# Fitting a nanobody to a mixed surface on a bacterial DUF1573 protein

The site on this bacterial DUF1573 domain-containing protein combines different kinds of chemistry. Its strands expose leucines and valines, while the adjoining loops present opposite charges and bare glycine backbone. A binder has to cover the hydrocarbon while compensating polar groups for the water they lose.

Target sequence: MRNALIACALIIGLQTGPEMQLVPPKLELHADSAGFAQGRVKVLNRGGEPLQLRKVVPSCKCAAATVLTNPIYPLEVGEILVHINTRDWRDSISTVELEIESNAAPTRYVVTVHRRR

Starting nanobody: QVQLVETGGGLVQAGGSLRLSCVASGGSISRYDAGWFRQAPGKERDFVAGIDDSGSRTYYQDSVKGRFTISRDNAKNTVYLQMNSLKPEDTAVYYCKAVPIYVSGGKPLDGVWGRGTLVTVSS

Structure prediction before any mutation:
């Protein structure tokens, strides 16, 4: 009974589940002298049901992601820790995508890493 | 940086009503999602209701749907919880929480808690 009128189900849902907001919207990292980069992504649940993070899948074997908080209750903030090994990279800047799988809509998250030349 | 103070708690008979207020100071509540949580003795703090920064979307724990209504008045810097048809199991300390809605700068979303207000529902 959240809304009295069903105006457009495609835009406004009838029932509110979990809703993931990632902060920052994309992550900028700088590799250390050994070629490793590390950062944290904050995960806000803006929805009304617990957010269950199931899996974070990096686009390359160079990256790993660790879910530090799970589940994330409504209006709570969790964290994902990201580690990236750039030692085999050719370019001084590159990106890794994380596919974040949960009971909310799947979300792609971009991590840009700057590497010394 | 926003500070929250809850009022309106007290003792009420089962079936009765209370209205809780959460007044913000030190900043505008309009920049925050807000919600109410409660903690019964010996239990974990539990989500009750939430409302987005504009007031257009609301969320409720199943056990309070139809009985509780969250609202906000950004001009008065206040979030409300109207609690109707109260039951003894609603007895708890009620806490207001505000979480900043932020798009740039990557500032923390840790949120701010009030001190709580006690609601006791007698049978």
């Amino acid at each position: 009974m959240r809304n009295a009128l069903i105006a457009c189900a495609l835009i406004i849902g009838l029932q509110t589940g979990p809703e993931m907001q990632l902060v920052p919207p994309k992550l900028e990292l700088h590799a250390d002298s050994a070629g490793f980069a590390q950062g944290r992504v904050k995960v806000l649940n803006r929805g009304g049901e617990p957010l269950q993070l199931r899996k974070v899948v990096p686009s390359c074997k160079c990256a790993a992601a660790t879910v530090l908080t799970n589940p994330i209750y409504p209006l709570e903030v969790g964290e994902i820790l990201v580690h990236i090994n750039t030692r085999d990279w050719r370019d001084s800047i590159s990106t890794v995508e994380l596919e974040i799988e949960s009971n909310a809509a799947p979300t792609r998250y971009v991590v840009t890493v700057h590497r010394r030349r | 940086q926003v500070q929250l103070v809850e009022t309106g708690g007290g003792l009420v008979q089962a079936g009765g009503s209370l209205r809780l207020s959460c007044v913000a100071s030190g900043g505008s509540i309009s920049r925050y999602d807000a919600g109410w949580f409660r903690q019964a003795p010996g239990k974990e703090r539990d989500f009750v209701a939430g409302i987005d920064d504009s007031g257009s979307r609301t969320y409720y724990q199943d056990s309070v749907k139809g009985r509780f209504t969250i609202s906000r008045d950004n001009a008065k810097n206040t979030v409300y919880l109207q609690m109707n048809s109260l039951k003894p199991e609603d007895t708890a300390v009620y806490y207001c929480k505000a979480v900043p809605i932020y798009v740039s700068g990557g500032k923390p979303l840790d949120g701010v808690w009030g001190r709580g207000t006690l609601v006791t529902v007698s049978s």

Every structure and outcome described here is computed, and none is measured. Residues are numbered sequentially along each chain, without an antibody numbering scheme.

At the start, binder Asp33 in CDR1 pairs with target Arg46. In CDR2, Arg57 pairs with target Glu19, and Tyr59 lies against the target's Arg46 to Gly48 loop. Framework residues Phe37 and Phe47 cover target Leu75 and Pro74, respectively. In CDR3, Lys97 hydrogen-bonds to the backbone of target Leu75, while Val99 and Leu109 rest on the strands.

## 1. L109A/G111Q

With L109A/G111Q, the binder likely ranks far above the starting design. Leu109 lies against target Val23, Leu44 and Val77, whereas alanine only grazes target Lys42. Gln111 brushes target Leu75 and Val77 where glycine has no lasting contact, and binder Phe47 gains packing on target Leu75.

Shedding bulk may let CDR3 settle more comfortably, or the glutamine may help, but the two effects cannot be separated. This candidate becomes the working design.

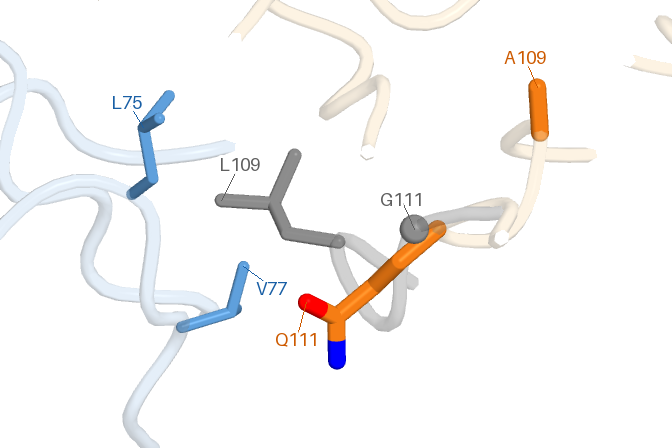
L109A/G111Q near target Leu75 and Val77, with the old binder laid onto the new pose, old side chains gray, new ones orange and target residues blue. The close-ups each come from a single predicted structure, whose polar contacts are dashed; the text goes by what most predictions agree on, which may be fewer bonds.

## 2. D33L/Y59G

With D33L/Y59G, predicted binding falls sharply. Leucine cannot replace the salt bridge from Asp33 to target Arg46. Glycine gives up both the tyrosine's hydrogen bond to that arginine's backbone and its cover over target Gly47 and Gly48. No reliable bound arrangement emerges, and either loss could be responsible. Neither mutation is kept.

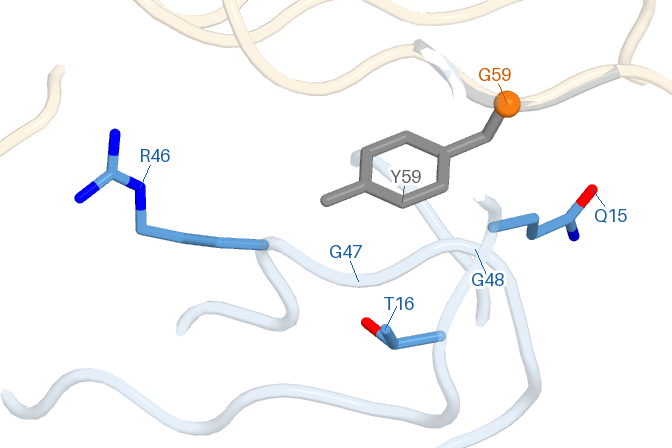
Y59G, laid onto the earlier pose, with target Gln15, Thr16, Arg46, Gly47 and Gly48.

## 3. P108A

The model says P108A leaves the interface about as strong as before. Pro108 in CDR3 only skims target Lys42, and alanine makes similarly faint contact with target Val23 and Lys42. The proline ring appears dispensable in this setting, but removing it brings no clear gain, so the working design stands.

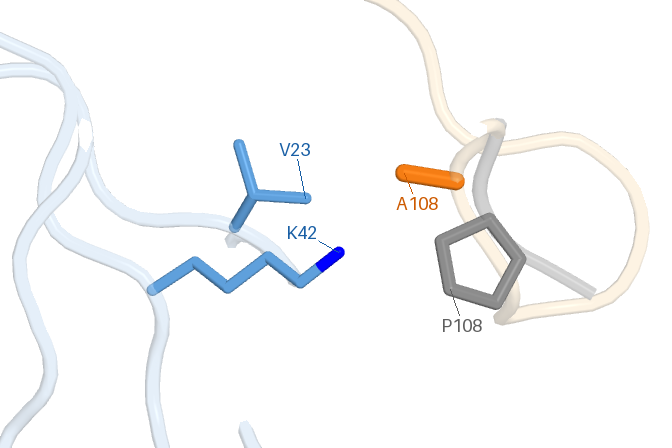
P108A beside target Val23 and Lys42.

## 4. V99I/D110R

The V99I/D110R variant is predicted to bind much worse and is set aside. In the working design, Val99 sits against target Leu75 and Asp110 lightly touches target Lys42. Isoleucine might crowd the former contact, and arginine might repel the lysine. Both explanations are tentative, since the candidate cannot be placed with confidence.

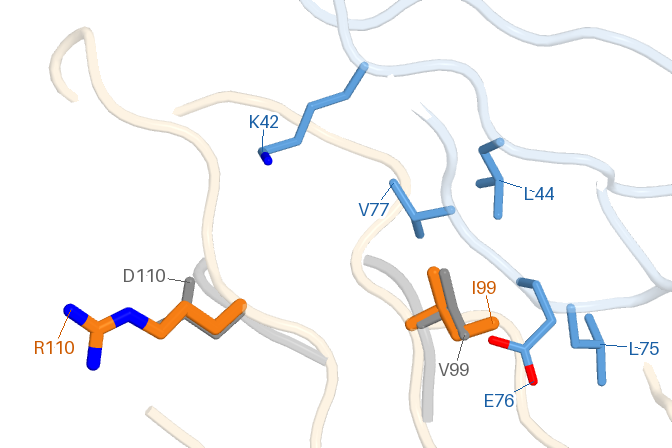
V99I/D110R with target Lys42, Leu44, Leu75, Glu76 and Val77.

## 5. R57S/I101L

If you make R57S/I101L, expected binding drops steeply. Serine removes the salt bridge from Arg57 to target Glu19. Ile101 rests on target Arg46 and hydrogen-bonds through its backbone to target Gln21, an arrangement that leucine's different branching could disturb. The modelled pose is too uncertain to show which contacts survive, and the pair is dropped.

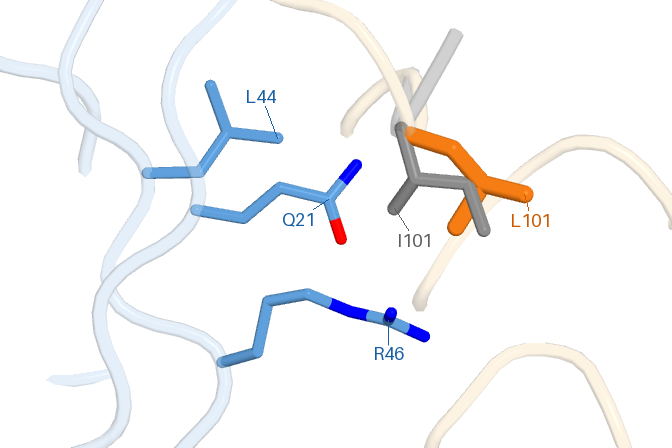
I101L, superimposed on the earlier pose, with target Gln21, Leu44 and Arg46.

## 6. D33F/Y59L

Computed binding after D33F/Y59L is far weaker. Both new side chains are pure hydrocarbon, so neither can reproduce the polar bonds that Asp33 and Tyr59 make to target Arg46. The candidate has no dependable pose, which suggests that nonpolar bulk is a poor substitute at one or both positions. The working design is unchanged.

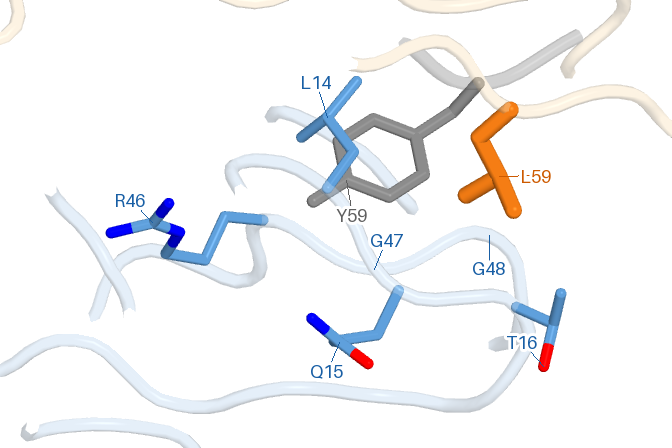
Y59L among target Leu14, Gln15, Thr16, Arg46, Gly47 and Gly48.

## 7. S56M

With S56M, the binder likely ranks alongside the working design. Ser56 has only glancing contact with target Ile11 and Ile12, and methionine exchanges this for an equally light touch on target Gln15. This CDR2 position seems to lie at the rim, where a longer side chain finds little to hold. Serine stays.

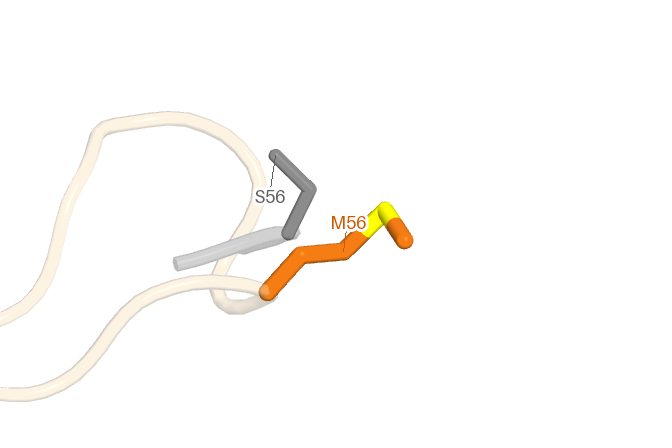
S56M, with no target residue close enough to be drawn.

## 8. D33Y

With D33Y, modelled binding goes down by a wide margin, and no trustworthy pose remains. This single mutation isolates position 33, replacing the small carboxylate that pairs with target Arg46 by a large neutral ring. Lost charge pairing, crowding or both probably account for the result. Asp33 is retained.

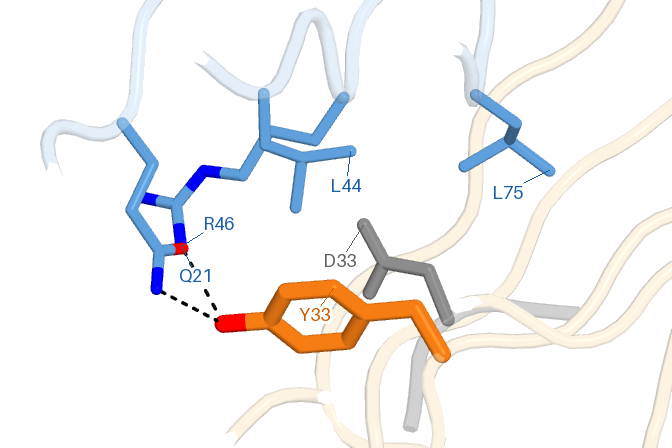
D33Y with target Gln21, Leu44, Arg46 and Leu75.

## 9. Y59T/P100D

The model says Y59T/P100D leaves interface strength essentially intact. Threonine preserves the hydrogen bond to the backbone of target Arg46 and still covers target Gly47, while binder Phe47 takes up target Gly48. Asp100 loses the proline's faint contact with target Leu44.

Elsewhere, binder Asp33 gains packing on target Leu44, and Ile101 trades target Gln21 and Arg46 for target Val23. Position 59 evidently can manage without a ring here, but the candidate is not adopted.

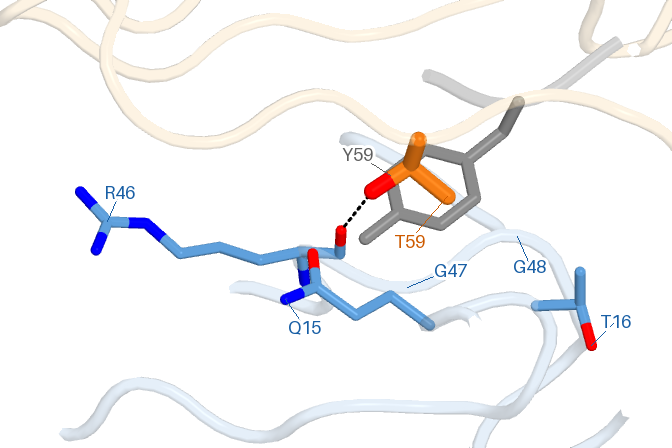
Y59T beside target Gln15, Thr16, Arg46, Gly47 and Gly48.

## 10. R57G

The R57G variant is expected to bind far worse, and its placement becomes uncertain. Arg57 pairs with target Glu19 but also lies near the like charge of target Arg46. Glycine removes attraction and repulsion together, and the result suggests that the attraction matters more, although a looser backbone may contribute. Arginine stays.

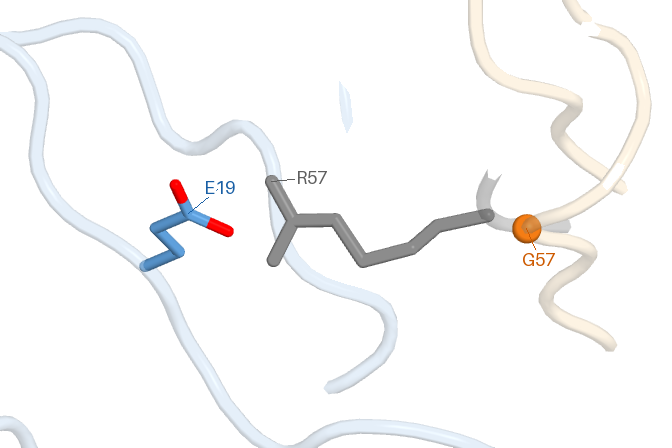
R57G with target Glu19.

## 11. S56I/R57L

If you make S56I/R57L, predicted binding declines greatly, with no convincing pose. Ser56 has only marginal contact with target Ile11 and Ile12 to lose, while leucine at 57 supplies bulk but no charge for target Glu19. The missing salt bridge is the likelier cause, though the pair does not prove it. Both mutations are discarded.

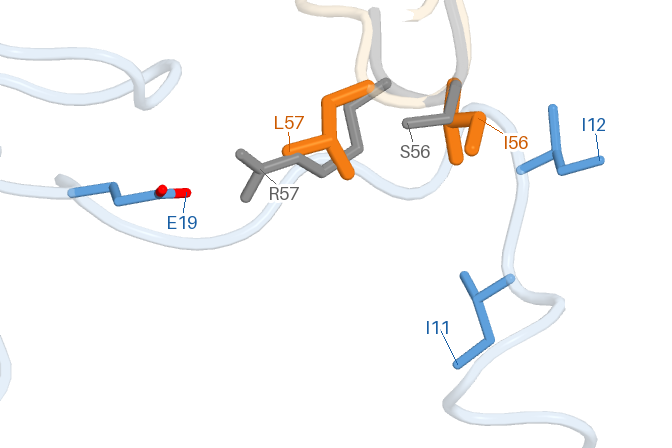
S56I/R57L, laid onto the earlier pose, with target Ile11, Ile12 and Glu19.

## 12. A109M/Q111E

Modelled binding after A109M/Q111E is about the same. Despite its length, Met109 merely grazes target Lys42, as alanine does. Glu111 settles against target Val77, where glutamine touches only lightly. These CDR3 positions appear to tolerate some change of size and charge, and the working design keeps Ala109 and Gln111.

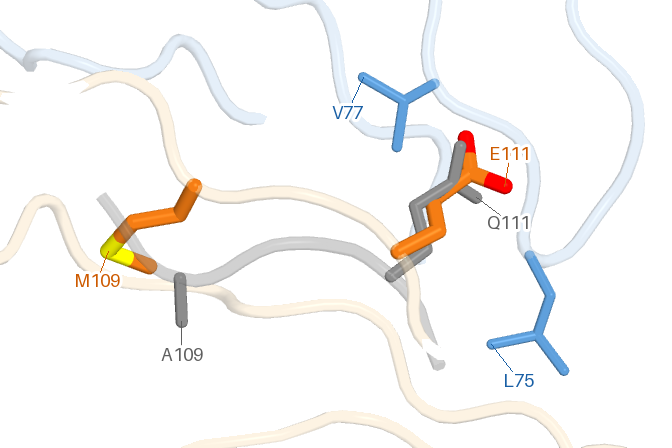
A109M/Q111E near target Leu75 and Val77.

## 13. D33I/R57K

With D33I/R57K, the binder likely ranks below the working design. Lysine maintains the salt bridge to target Glu19, but isoleucine replaces the ion pair at target Arg46 with packing against that residue and target Leu44. Binder Tyr59 gains contacts with target Glu19 and Arg46, and Phe47 with target Gly48, while Ile101 lets go of target Gln21 and Arg46.

The new contacts apparently fail to repay the losses, and neither mutation is carried forward.

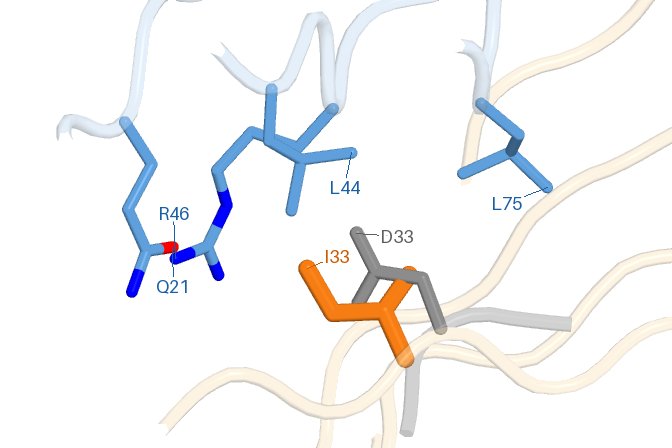
D33I among target Gln21, Leu44, Arg46 and Leu75.

## 14. Y59H

With Y59H, predicted binding goes up. Histidine retains the tyrosine's hydrogen bond to the backbone of target Arg46 and its cover over target Gly47 and Gly48. It also bonds to the backbone of target Gln15.

With a nitrogen on each side of its compact ring, histidine seems well suited to bridging these loops, enough to outweigh the loss of binder Phe47's packing on target Leu75. His59 joins the working design.

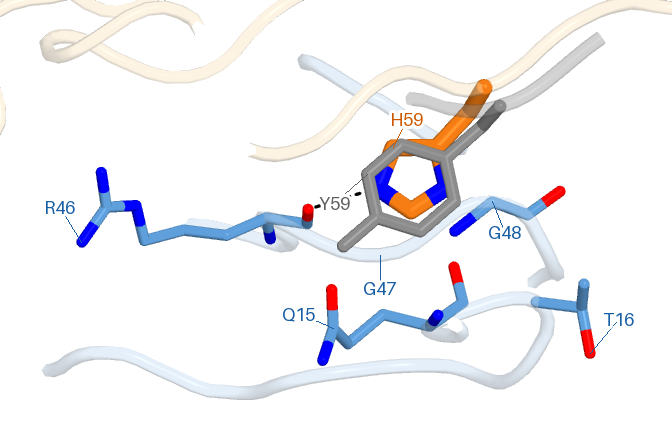
Y59H with target Gln15, Thr16, Arg46, Gly47 and Gly48.

## 15. R57L

The model says R57L greatly weakens the interface. Arginine now lies along target Gln15 as well as pairing with target Glu19, whereas leucine only brushes the glutamine. With no accompanying mutation, the loss belongs to position 57, and it probably reflects a need for reach and positive charge. The working design keeps Arg57.

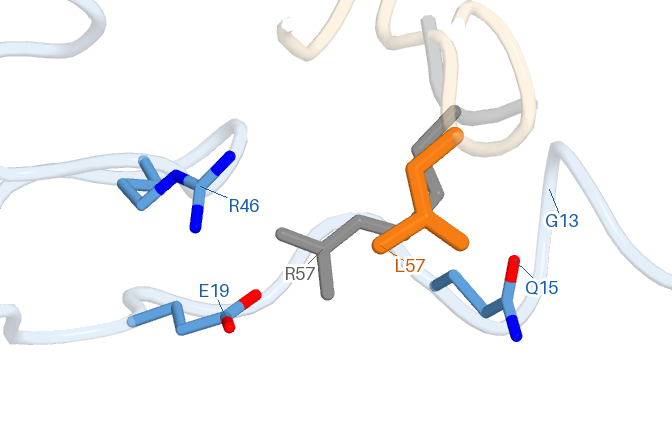
R57L near target Gly13, Gln15, Glu19 and Arg46.

## 16. R57L/P108A

The R57L/P108A variant is computed to bind much worse. Leu57 makes slight contact with target Gln15 and Glu19 but cannot form the arginine's salt bridge. Ala108, like proline, hardly reaches target Lys42. Since R57L alone has a similar effect, it probably explains this result, and the pair is not kept.

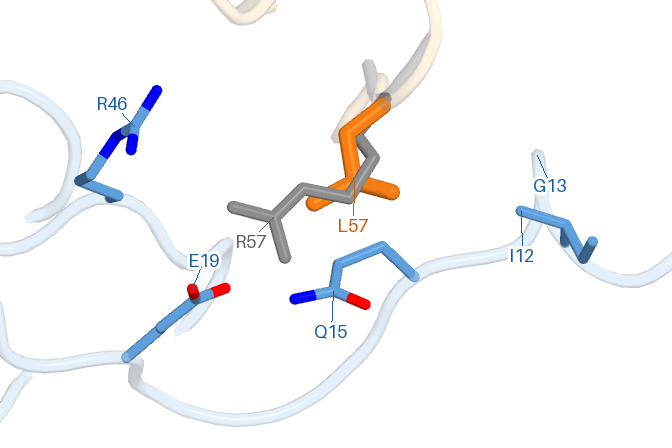
R57L with target Ile12, Gly13, Gln15, Glu19 and Arg46.

## 17. P108A/A109G

If you make P108A/A109G, expected binding stays put. Both original residues only skim target Lys42. In the candidate, Ala108 rests on target Val23, the Gly109 backbone hydrogen-bonds to target Lys42, and binder Phe47 regains target Leu75.

These added contacts do not explain the level outcome, though ordering a more flexible loop may cost what they earn. The working design stands.

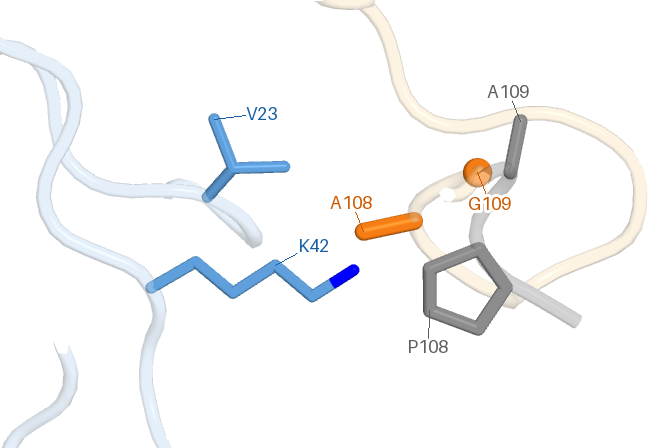
P108A/A109G beside target Val23 and Lys42.

## 18. P100G/P108A

Predicted binding after P100G/P108A is stronger. Gly100 touches target Leu44 as lightly as proline does, but Ala108 exchanges a faint contact with target Lys42 for packing on target Val23. Binder Ala109 closes onto target Val23 and Val77, and Gln111 onto the latter, while Ile101 leaves target Leu44.

Removing both prolines may free CDR3 to lie closer against the strands. P108A alone is neutral in an earlier background and P100G is never tried alone, so the credit goes to the pair. Both enter the working design.

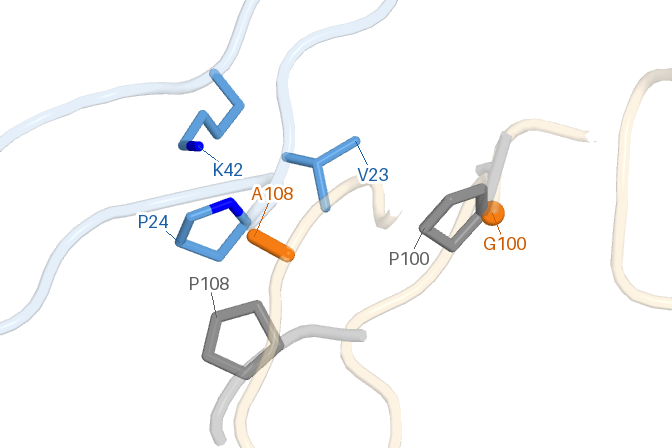
P100G/P108A with target Val23, Pro24 and Lys42.

## 19. R57L/I101V

With R57L/I101V, the binder likely ranks below the working design. Val101 preserves the isoleucine's backbone hydrogen bond to target Gln21 and its packing on target Arg46. Leu57 replaces the salt bridge with scattered light contacts to target Leu10, Gly13, Gln15 and Glu19.

Binder His59 gains a hydrogen bond to the backbone of target Gly48, and Val103 loses target Pro24. The missing charge is again the most plausible cause, and the candidate is set aside.

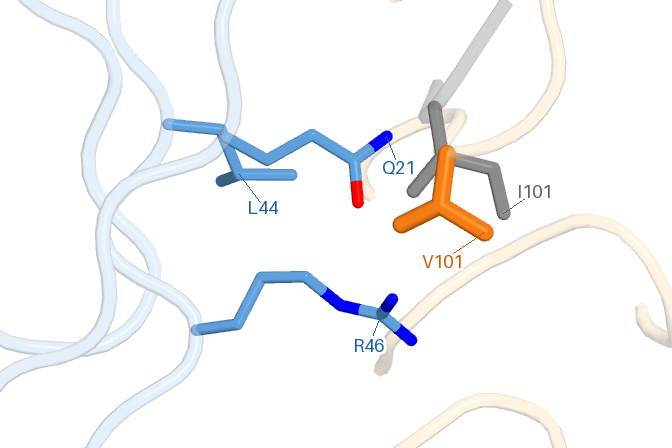
I101V beside target Gln21, Leu44 and Arg46.

## What the target asks of a binder

The best design overall is candidate 18, which carries Y59H/P100G/P108A/L109A/G111Q and is predicted to bind far better than the starting nanobody, in a confidently modelled pose.

Final sequence: QVQLVETGGGLVQAGGSLRLSCVASGGSISRYDAGWFRQAPGKERDFVAGIDDSGSRTHYQDSVKGRFTISRDNAKNTVYLQMNSLKPEDTAVYYCKAVGIYVSGGKAADQVWGRGTLVTVSS

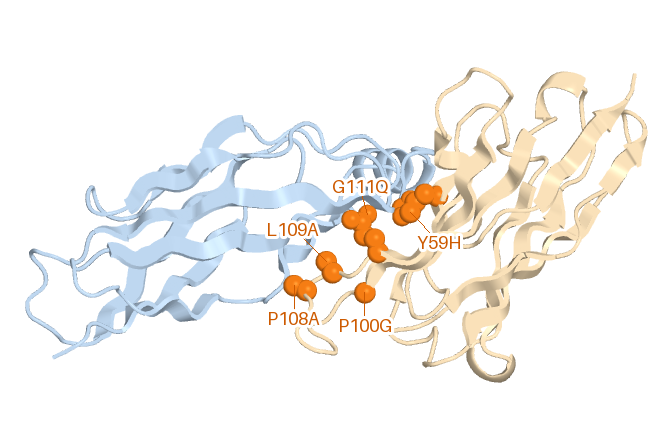
The whole final complex, with the target pale blue, the binder pale orange and side chains that differ from the start as orange spheres.

On the target's loops, the predictions favor complementary charges. Binder Asp33, joined in the final model by Asp53, pairs with target Arg46, and a long cation at position 57 reaches target Glu19. Binder position 59 suits a side chain that hydrogen-bonds to exposed backbone, with histidine the best of those tried. Nearby, Ile101 holds target Gln21 and Arg46.

On and beside the strands, the predictions favor close nonpolar packing. Binder Phe37, Phe47 and Val99 cover the patch formed by target Leu44, Pro74 and Leu75, with Lys97 bonding to the backbone there, and Val103 meets target Pro24. A CDR3 with glycine at 100, alanines at 108 and 109 and glutamine at 111 fits against target Val23 and Val77.

The changes to avoid are uncharged replacements at binder positions 33 and 57, which lower predicted binding in every candidate that carries one, and the V99I/D110R pair. Added hydrocarbon at 56 or 109 shows no predicted benefit, so the favored binder keeps its ion pairs and meets the target's valines with modest side chains.